Designing a minibinder against a LytTR family regulator from Emticicia

The binder covers a surface of this LytTR family transcriptional regulator where strands and loops display aromatic and aliphatic side chains among charged ones. It has 93 residues and initially meets the target through three helices. All structures and binding outcomes here are computed predictions, not laboratory measurements.

Target sequence: MNSIDFELQKVKATFSHSDYAEDHLQIKVFYLDRWIKIPMEKIVRLEGDCNYTYIYTQNREYLAARTLKDFEKMFGEELFLRIHKSHLVNMMFVKGVEVAKNAGEIKIEGGRHIGVSRRRLKEVINKLAYFHSA

Starting binder: SFENETPEERQERYLALGSHMNNYMLGYGKKILAENKDKSIEEKRKLLEELADELVATAKEVAAENGIKLSEEELAQFKKDFIRVGERLLRQQ

The predicted pose of the binder on its target:
């Protein structure tokens, strides 16, 4: 209780009339006591959950009140690939693709496996092959 | 500073507040779970719901201090979002 009360006073003290502006090369999120700018190349993957998106870097996760579709539109297709209705992955961090008869998964740095939507599997395989061939 | 605010500018501040508060829910929720590993799922959920209620009240205060009057609908949405963050954290246990 006491540590939570302290943290809640910090929440009040740190929020200001901030301009939540983003551009397509980086995103800006507020984390605990400061605004953090995250370049898109440092984002490993994004995971959508209704009206908000979890943003994963190699070190931690953040939450943004924007949909995965918004981020997909913002980032374009040069670096990020939509592999599932809920998953947008940075192709720089993909270590491999495993395909079983009716399922596909990608392997991400750090050992995580993420399922690929059946309807997206062919496109995902082709785009990953193209991206990594350069 | 707020007297000429457009609806679009208000919306951007509302989204910033939402992101701000949800990141606190995420961080404090993780801390609560780490500090209460021996509790049942039900007890953990209750603690996270209490945090969510406190953060809704805090969001209302922060908004007011910054010239944003949150509607009841907006406050309900914050609570819904905080509860979803909490449930996600429980699933990751």
């Amino acid at each position: 209780m006491n540590s939570i009360d302290f943290e809640l006073q910090k929440v009040k003290a740190t929020f200001s009339h901030s301009d939540y502006a983003e551009d397509h090369l980086q995103i800006k999120v507020f984390y605990l006591d400061r605004w953090i700018k995250i370049p898109m190349e440092k984002i490993v993957r994004l995971e959508g959950d209704c009206n908000y998106t979890y943003i994963y870097t190699q070190n931690r996760e953040y939450l943004a009140a924007r949909t995965l579709k918004d981020f997909e539109k913002m980032f374009g297709e040069e670096l990020f690939l939509r592999i599932h209705k809920s998953h947008l992955v940075n192709m720089m961090f993909v270590k491999g693709v495993e395909v079983a008869k009716n399922a596909g998964e990608i392997k991400i740095e750090g050992g995580r496996h993420i399922g690929v939507s059946r309807r997206r599997l062919k496109e995902v395989i082709n785009k990953l092959a193209y991206f990594h061939s350069a | 500073s707020f007297e000429n605010e457009t609806p679009e500018e208000r919306q951007e501040r509302y989204l910033a507040l939402g992101s701000h508060m949800n990141n606190y829910m995420l961080g404090y929720g993780k801390k609560i779970l780490a500090e209460n590993k021996d509790k049942s799922i039900e007890e953990k959920r209750k603690l996270l719901e209490e945090l969510a209620d406190e953060l809704v009240a805090t969001a209302k205060e922060v908004a007011a201090e910054n010239g944003i009057k949150l509607s009841e609908e907006e406050l309900a949405q914050f609570k819904k979002d905080f509860i979803r963050v909490g449930e996600r954290l429980l699933r990751q246990q």

The first candidate carries N22->A in helix 1, where the asparagine rests against target L63. The predicted verdict is strongly stabilizing for binding. Alanine touches both Y52 and L63 of the target, and binder L26 and V85 now reach that leucine too, so the small nonpolar group probably lets the surfaces close together. This becomes the best design so far.

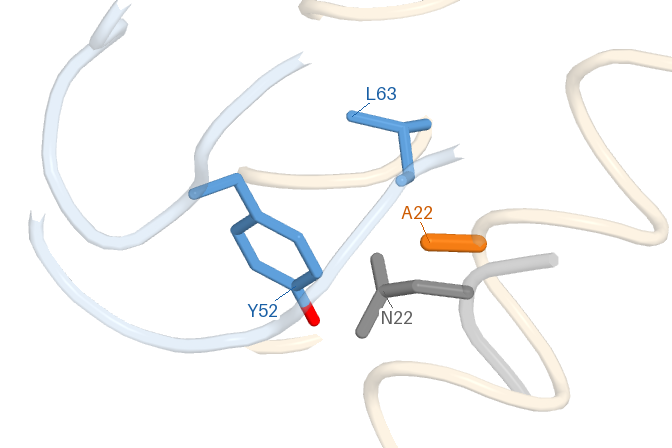
N22->A beside target Y52 and L63, with the old side chain gray, the new one orange and target residues blue. Each close-up shows one of several predicted models, with close polar atoms joined by dashes; the text goes by what most predictions agree on, which may be fewer bonds.

A22->Q/R88->K changes that alanine and a helix 3 arginine that pairs with target E47 and D49, lies against Y54 and hydrogen-bonds to Y56. With these mutations, the complex is expected to be less stable. Glutamine keeps alanine's partners, but lysine retains only target E47 and Y54. Crowding at 22 or the loss of arginine's broad bonding group could be responsible.

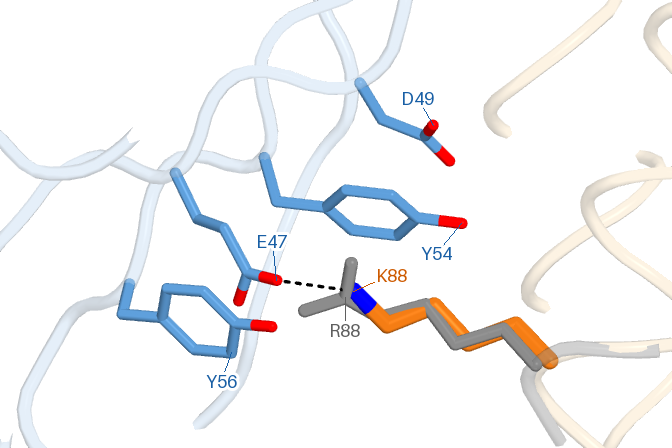
R88->K among target E47, D49, Y54 and Y56.

L26->Y replaces a helix 1 leucine lying across target strand residues E61, Y62 and L63. The prediction is that it greatly reduces binding. Tyrosine reaches target Y54 and hydrogen-bonds to E61 but leaves Y62 and L63, suggesting that a polar contact cannot replace leucine's close fit.

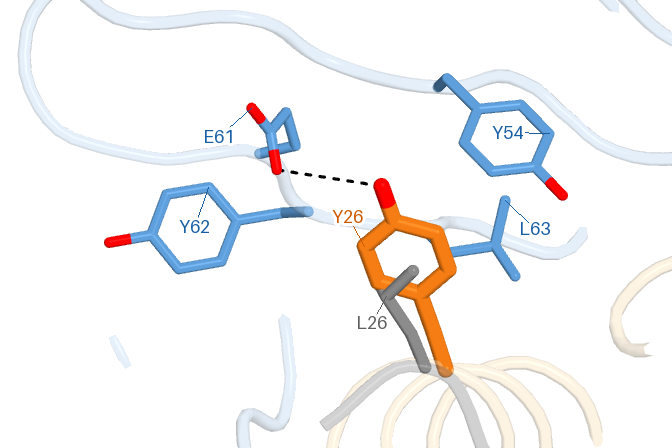
L26->Y beside target Y54, E61, Y62 and L63.

One turn along, K30->R alters a lysine that forms a salt bridge with target E61. For predicted binding, this is very harmful. Arginine preserves the bridge and lies against the same glutamate, so the contacts do not explain the loss.

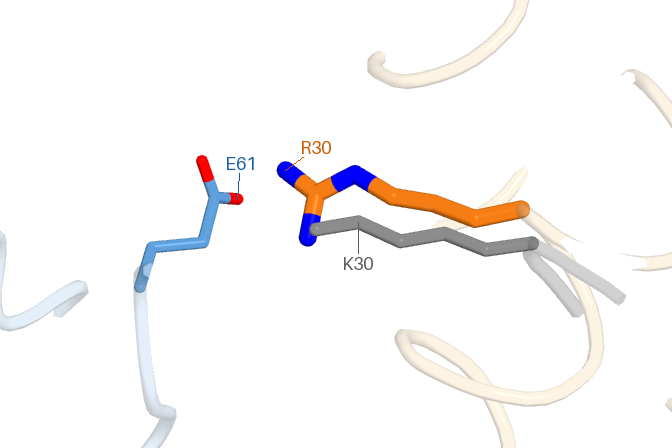
K30->R opposite target E61.

Y24->R removes a helix 1 ring that touches target L8 and V11. The computed effect on binding is about neutral. Arginine pairs with target E7, contacts F30 and bonds to the L32 backbone, apparently an even exchange. The mutation is not kept.

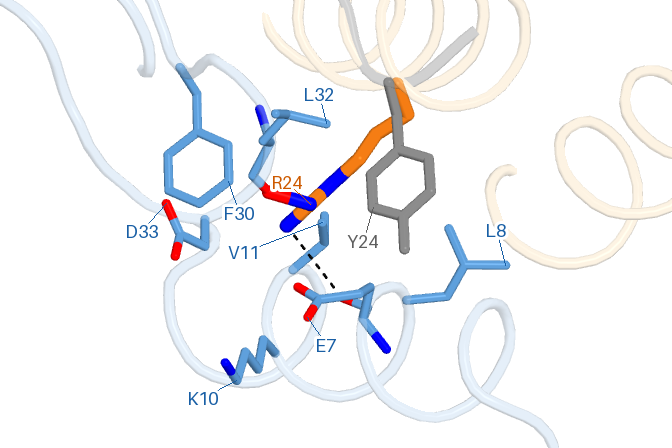
Y24->R near target E7, L8, V11, F30 and L32.

R13->V/S19->Y/N23->R/R88->N spans helices 1 and 3. Binder R13 only grazes target F15, but S19 bonds to the target backbone at A65, N23 does so at F30 and L63, and R88 holds target E47 and D49. The complex is predicted to be far less stable. No reliable binding arrangement emerges; removing several polar anchors at once is a plausible cause.

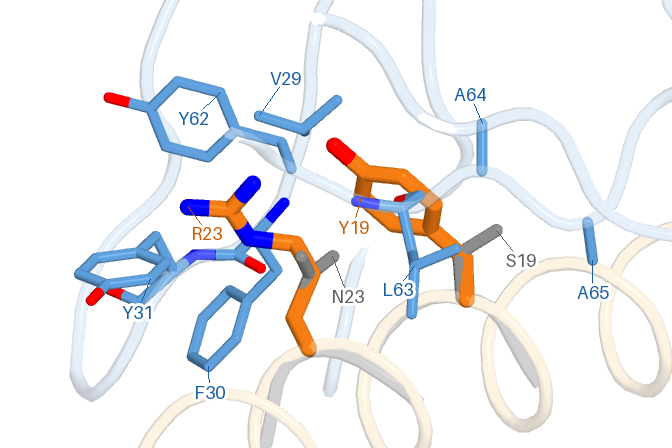
S19->Y/N23->R, laid onto the earlier design's pose, near target F30, L63, A64 and A65.

In A22->M/N23->T/Y24->S/V85->M, the old residues at 22, 23 and 85 all touch target L63, while binder Y24 meets target L8 and V11. Modelled binding falls sharply. The binder shifts, threonine loses the backbone bonds, and serine finds no steady partner. Both methionines contact target Y52 and L63 and may crowd that patch, though no single mutation can be blamed.

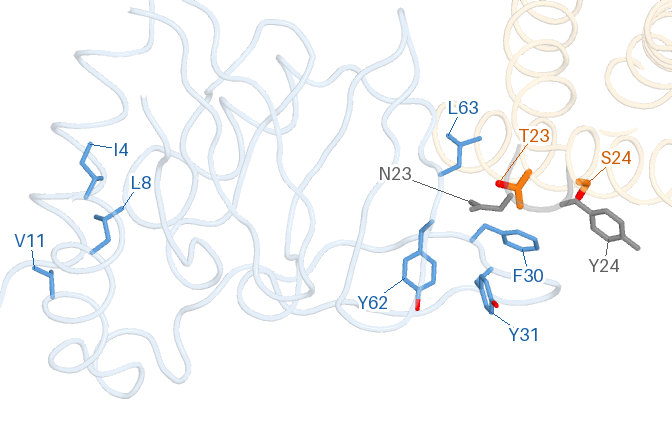
N23->T/Y24->S near target L8, V11, F30, Y31 and L63.

E54->D shortens a helix 2 glutamate that touches target L8 and lies near the like-charged D5. This is harmful to predicted binding. Aspartate scarcely reaches the leucine, so it probably gives up useful packing while retaining the negative charge.

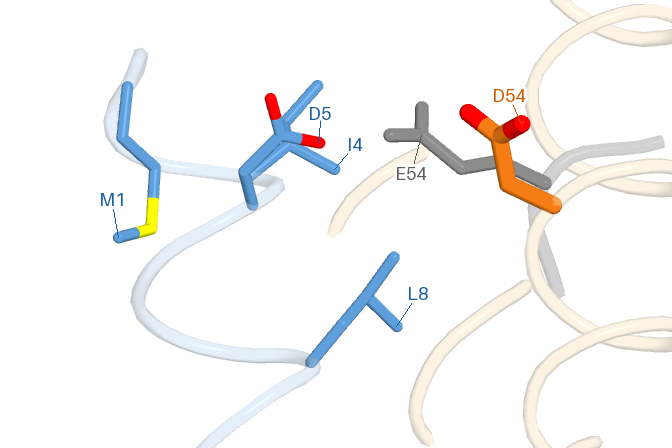
E54->D near target D5 and L8.

R13->K/L15->V/L26->F/Q92->R changes two leucines, which cover target A65 and the E61 to L63 stretch, and two residues that brush target F15 and Y56. The computed verdict is strongly destabilizing. Valine loses its contact, while phenylalanine keeps leucine's partners and adds target Y54. Binder R92 pairs with target E61 but approaches the positive R45 and R112, and binder K30 loses its salt bridge. Both bulk and charge competition may contribute.

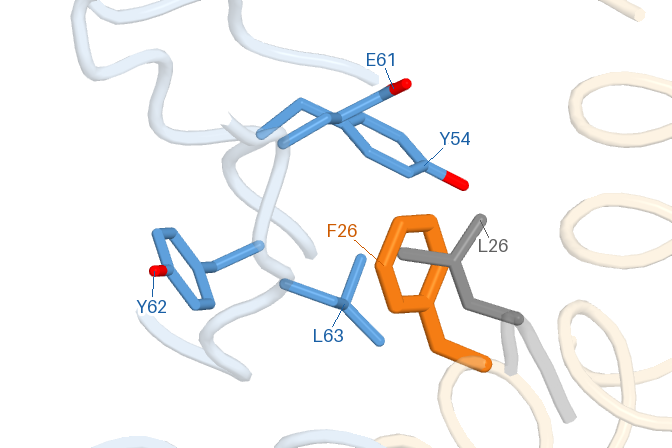
L26->F beside target Y54, E61, Y62 and L63.

H20->M/Y28->R is made on a design still carrying only N22->A. In helix 1, the histidine touches target F30, and the tyrosine contacts target I4 and bonds to E7. The complex is expected to become more stable. Methionine spreads across target V11, T14, F15 and F30, while arginine pairs with E7 and bonds to S3. A flexible nonpolar chain and a complementary charge both seem to suit their surroundings, and the pair is carried forward.

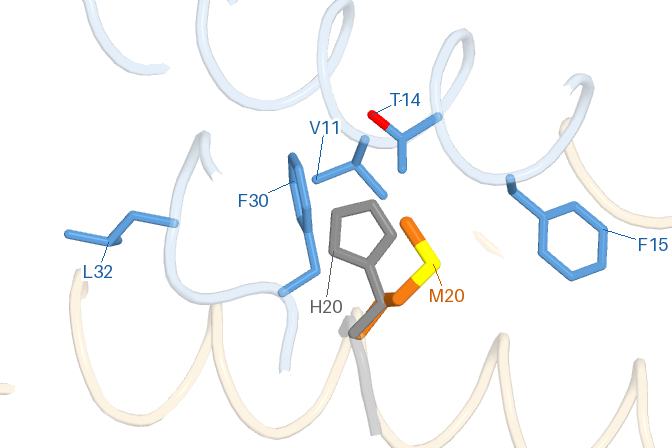
H20->M among target V11, T14, F15 and F30.

L15->K/R28->Y/L55->I/V62->L reverts that arginine and alters residues touching target A65 (from position 15), L8 (from 55), and K12 and F15 (from 62). Predicted binding hardly changes. Lysine approaches the positive target R66 and isoleucine loses contact, while tyrosine bonds to target E7 and leucine keeps valine's partners. The effects may be small or may cancel; none is retained.

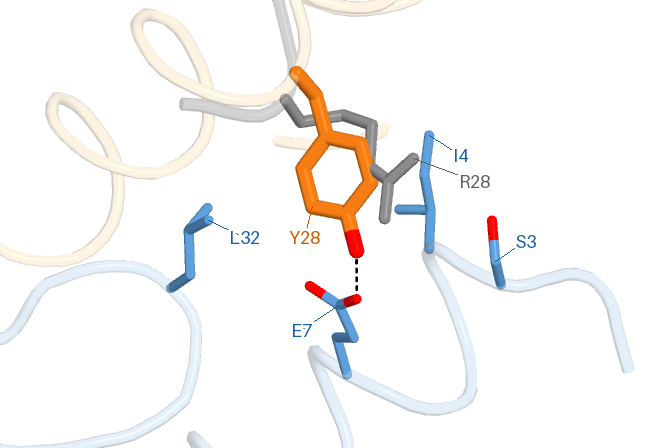
R28->Y near target S3, I4, E7 and L32.

A16->D puts a charge on helix 1 where alanine touches target Y20. For modelled binding, this is inconsequential. Aspartate pairs with target K28 and R66 and meets W35, but the cost of stripping water from these charges may offset the gain. Alanine stays in the best design so far.

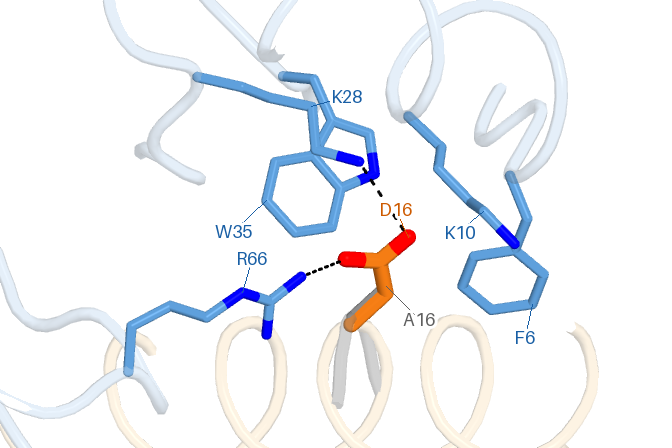
A16->D near target K28, W35 and R66, with the old binder laid onto the new pose.

N66->Y replaces a helix 2 asparagine that touches target F15 and hydrogen-bonds to S16. The predicted effect is strongly destabilizing. Tyrosine keeps both neighbors without the hydrogen bond, and binder R28 and K31 lose their bridges to target E7. The ring may disturb the fit beyond its own site.

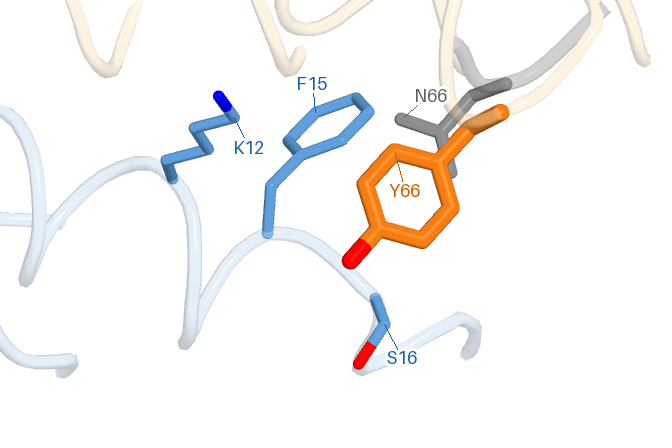
N66->Y beside target K12, F15 and S16.

A16->D/G18->A/N66->K/V85->F revisits those two positions, and also changes a glycine that skims target Y52 and A65 and a helix 3 valine against target L63. The complex is predicted to be more stable. The binder shifts: aspartate meets target K28 and W35, alanine rests on Y52, and phenylalanine covers Y52 and L63, while lysine has no steady partner. Fuller packing around the tyrosine may help, but the credit belongs to the set, which gives the new best design so far.

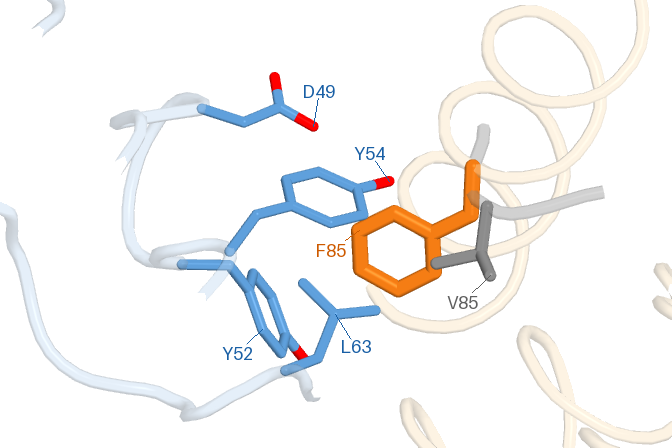
V85->F among target D49, Y52, Y54 and L63.

A18->Y/S19->V/F85->Y/Q92->K alters both new contacts with target Y52, the serine between target W35 and A65, and a glutamine at the edge of target Y56. The prediction is greatly reduced binding. No dependable pose is available to explain it, although a tyrosine may simply be too large for alanine's place.

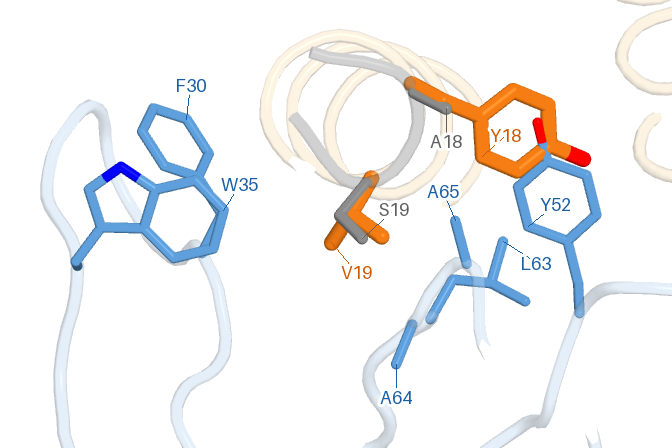
A18->Y/S19->V, laid onto the earlier design's pose, near target W35, Y52 and A65.

S19->T/F85->V changes the same serine and the ring over target Y52 and L63. For predicted binding, the pair makes little difference. Threonine preserves the bond to the target A65 backbone and adds contact with A64, whereas valine only skims the surface. Either the ring is dispensable or threonine compensates for it. Neither mutation is kept.

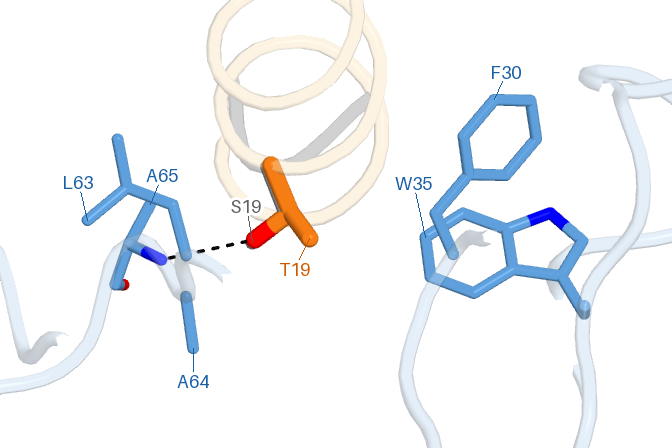
S19->T near target W35, A64 and A65, with the old binder laid onto the new pose.

L15->Q/N23->T replaces a leucine now against target R66 and the asparagine bonded to the target backbone at F30 and L63. The computed verdict is roughly neutral. Glutamine hydrogen-bonds to target R66, perhaps making up for threonine keeping only the F30 bond. The best design so far is unchanged.

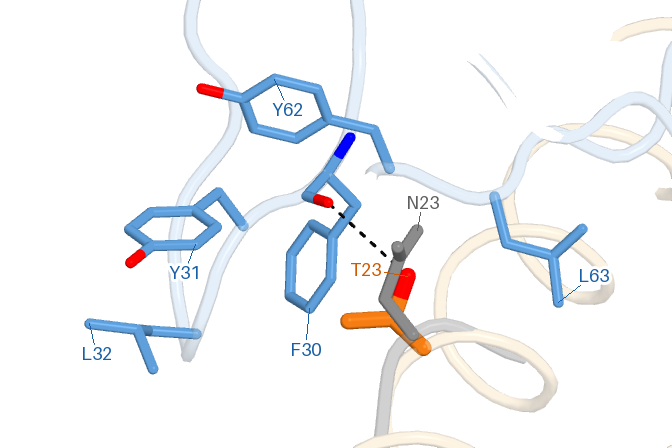
N23->T beside target F30, Y31 and L63.

S19->F/F85->V again changes the serine bonded to target A65 and the ring covering target Y52 and L63. The complex is expected to be far less stable. The new phenylalanine touches target W35, A64, A65 and R66, but the backbone bond disappears, the binder shifts, and its E12 and D16 lose their salt bridges. Since F85->V is tolerated alongside threonine, the comparison points to position 19, where a bulky ring without a hydroxyl probably fits poorly.

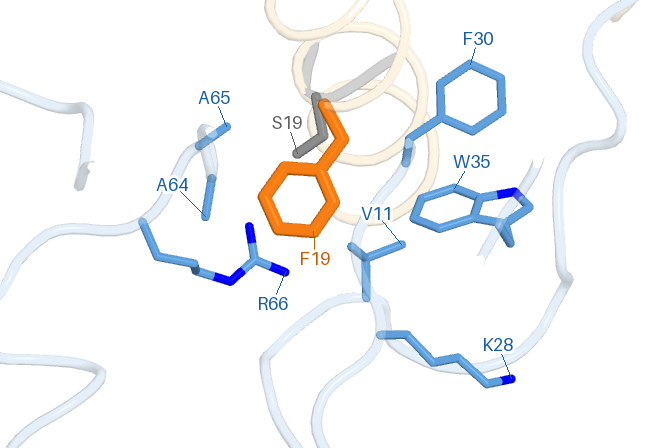
S19->F near target K28, W35, A65 and R66, with the old binder laid onto the new pose.

The best design overall carries A16->D/G18->A/H20->M/N22->A/Y28->R/N66->K/V85->F. Its interface is confidently modelled, and it is predicted to bind far better than the start.

Final binder: SFENETPEERQERYLDLASMMANYMLGRGKKILAENKDKSIEEKRKLLEELADELVATAKEVAAEKGIKLSEEELAQFKKDFIRFGERLLRQQ

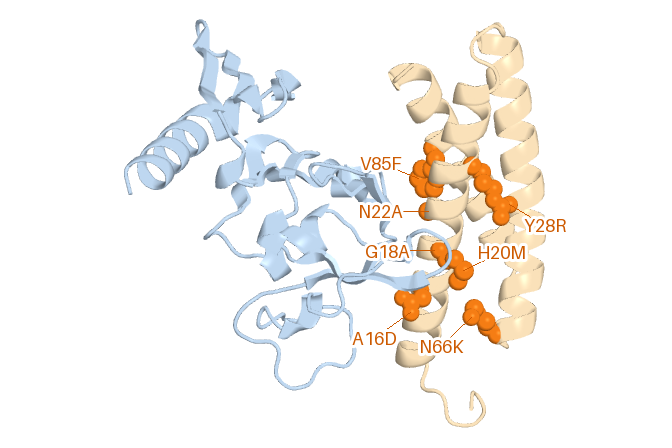
The final complex, with the target pale blue, the binder pale orange and side chains that differ from the start as orange spheres.

The predictions favor a binder whose helices 1 and 3 close around target Y52 and L63. The clearest preferences are alanine at binder position 22 and leucine at 26. Binder A18 and F85 extend this nonpolar patch and M20 covers target F30, though each is supported only in combination with other mutations.

Around that center, the predictions favor a small hydroxyl side chain at binder position 19 and a compact polar one at 23, both bonding to the target backbone. Binder K30, R84 and R88 meet the acidic target residues E61, D49 and E47, while binder E12 and D16 meet target R66 and K28. They disfavor aromatic rings at binder positions 19 and 26, tyrosine at 66, and even the conservative K30->R and E54->D. On this surface, added contacts or salt bridges alone do not ensure better predicted binding; side chain size and shape must also suit the site.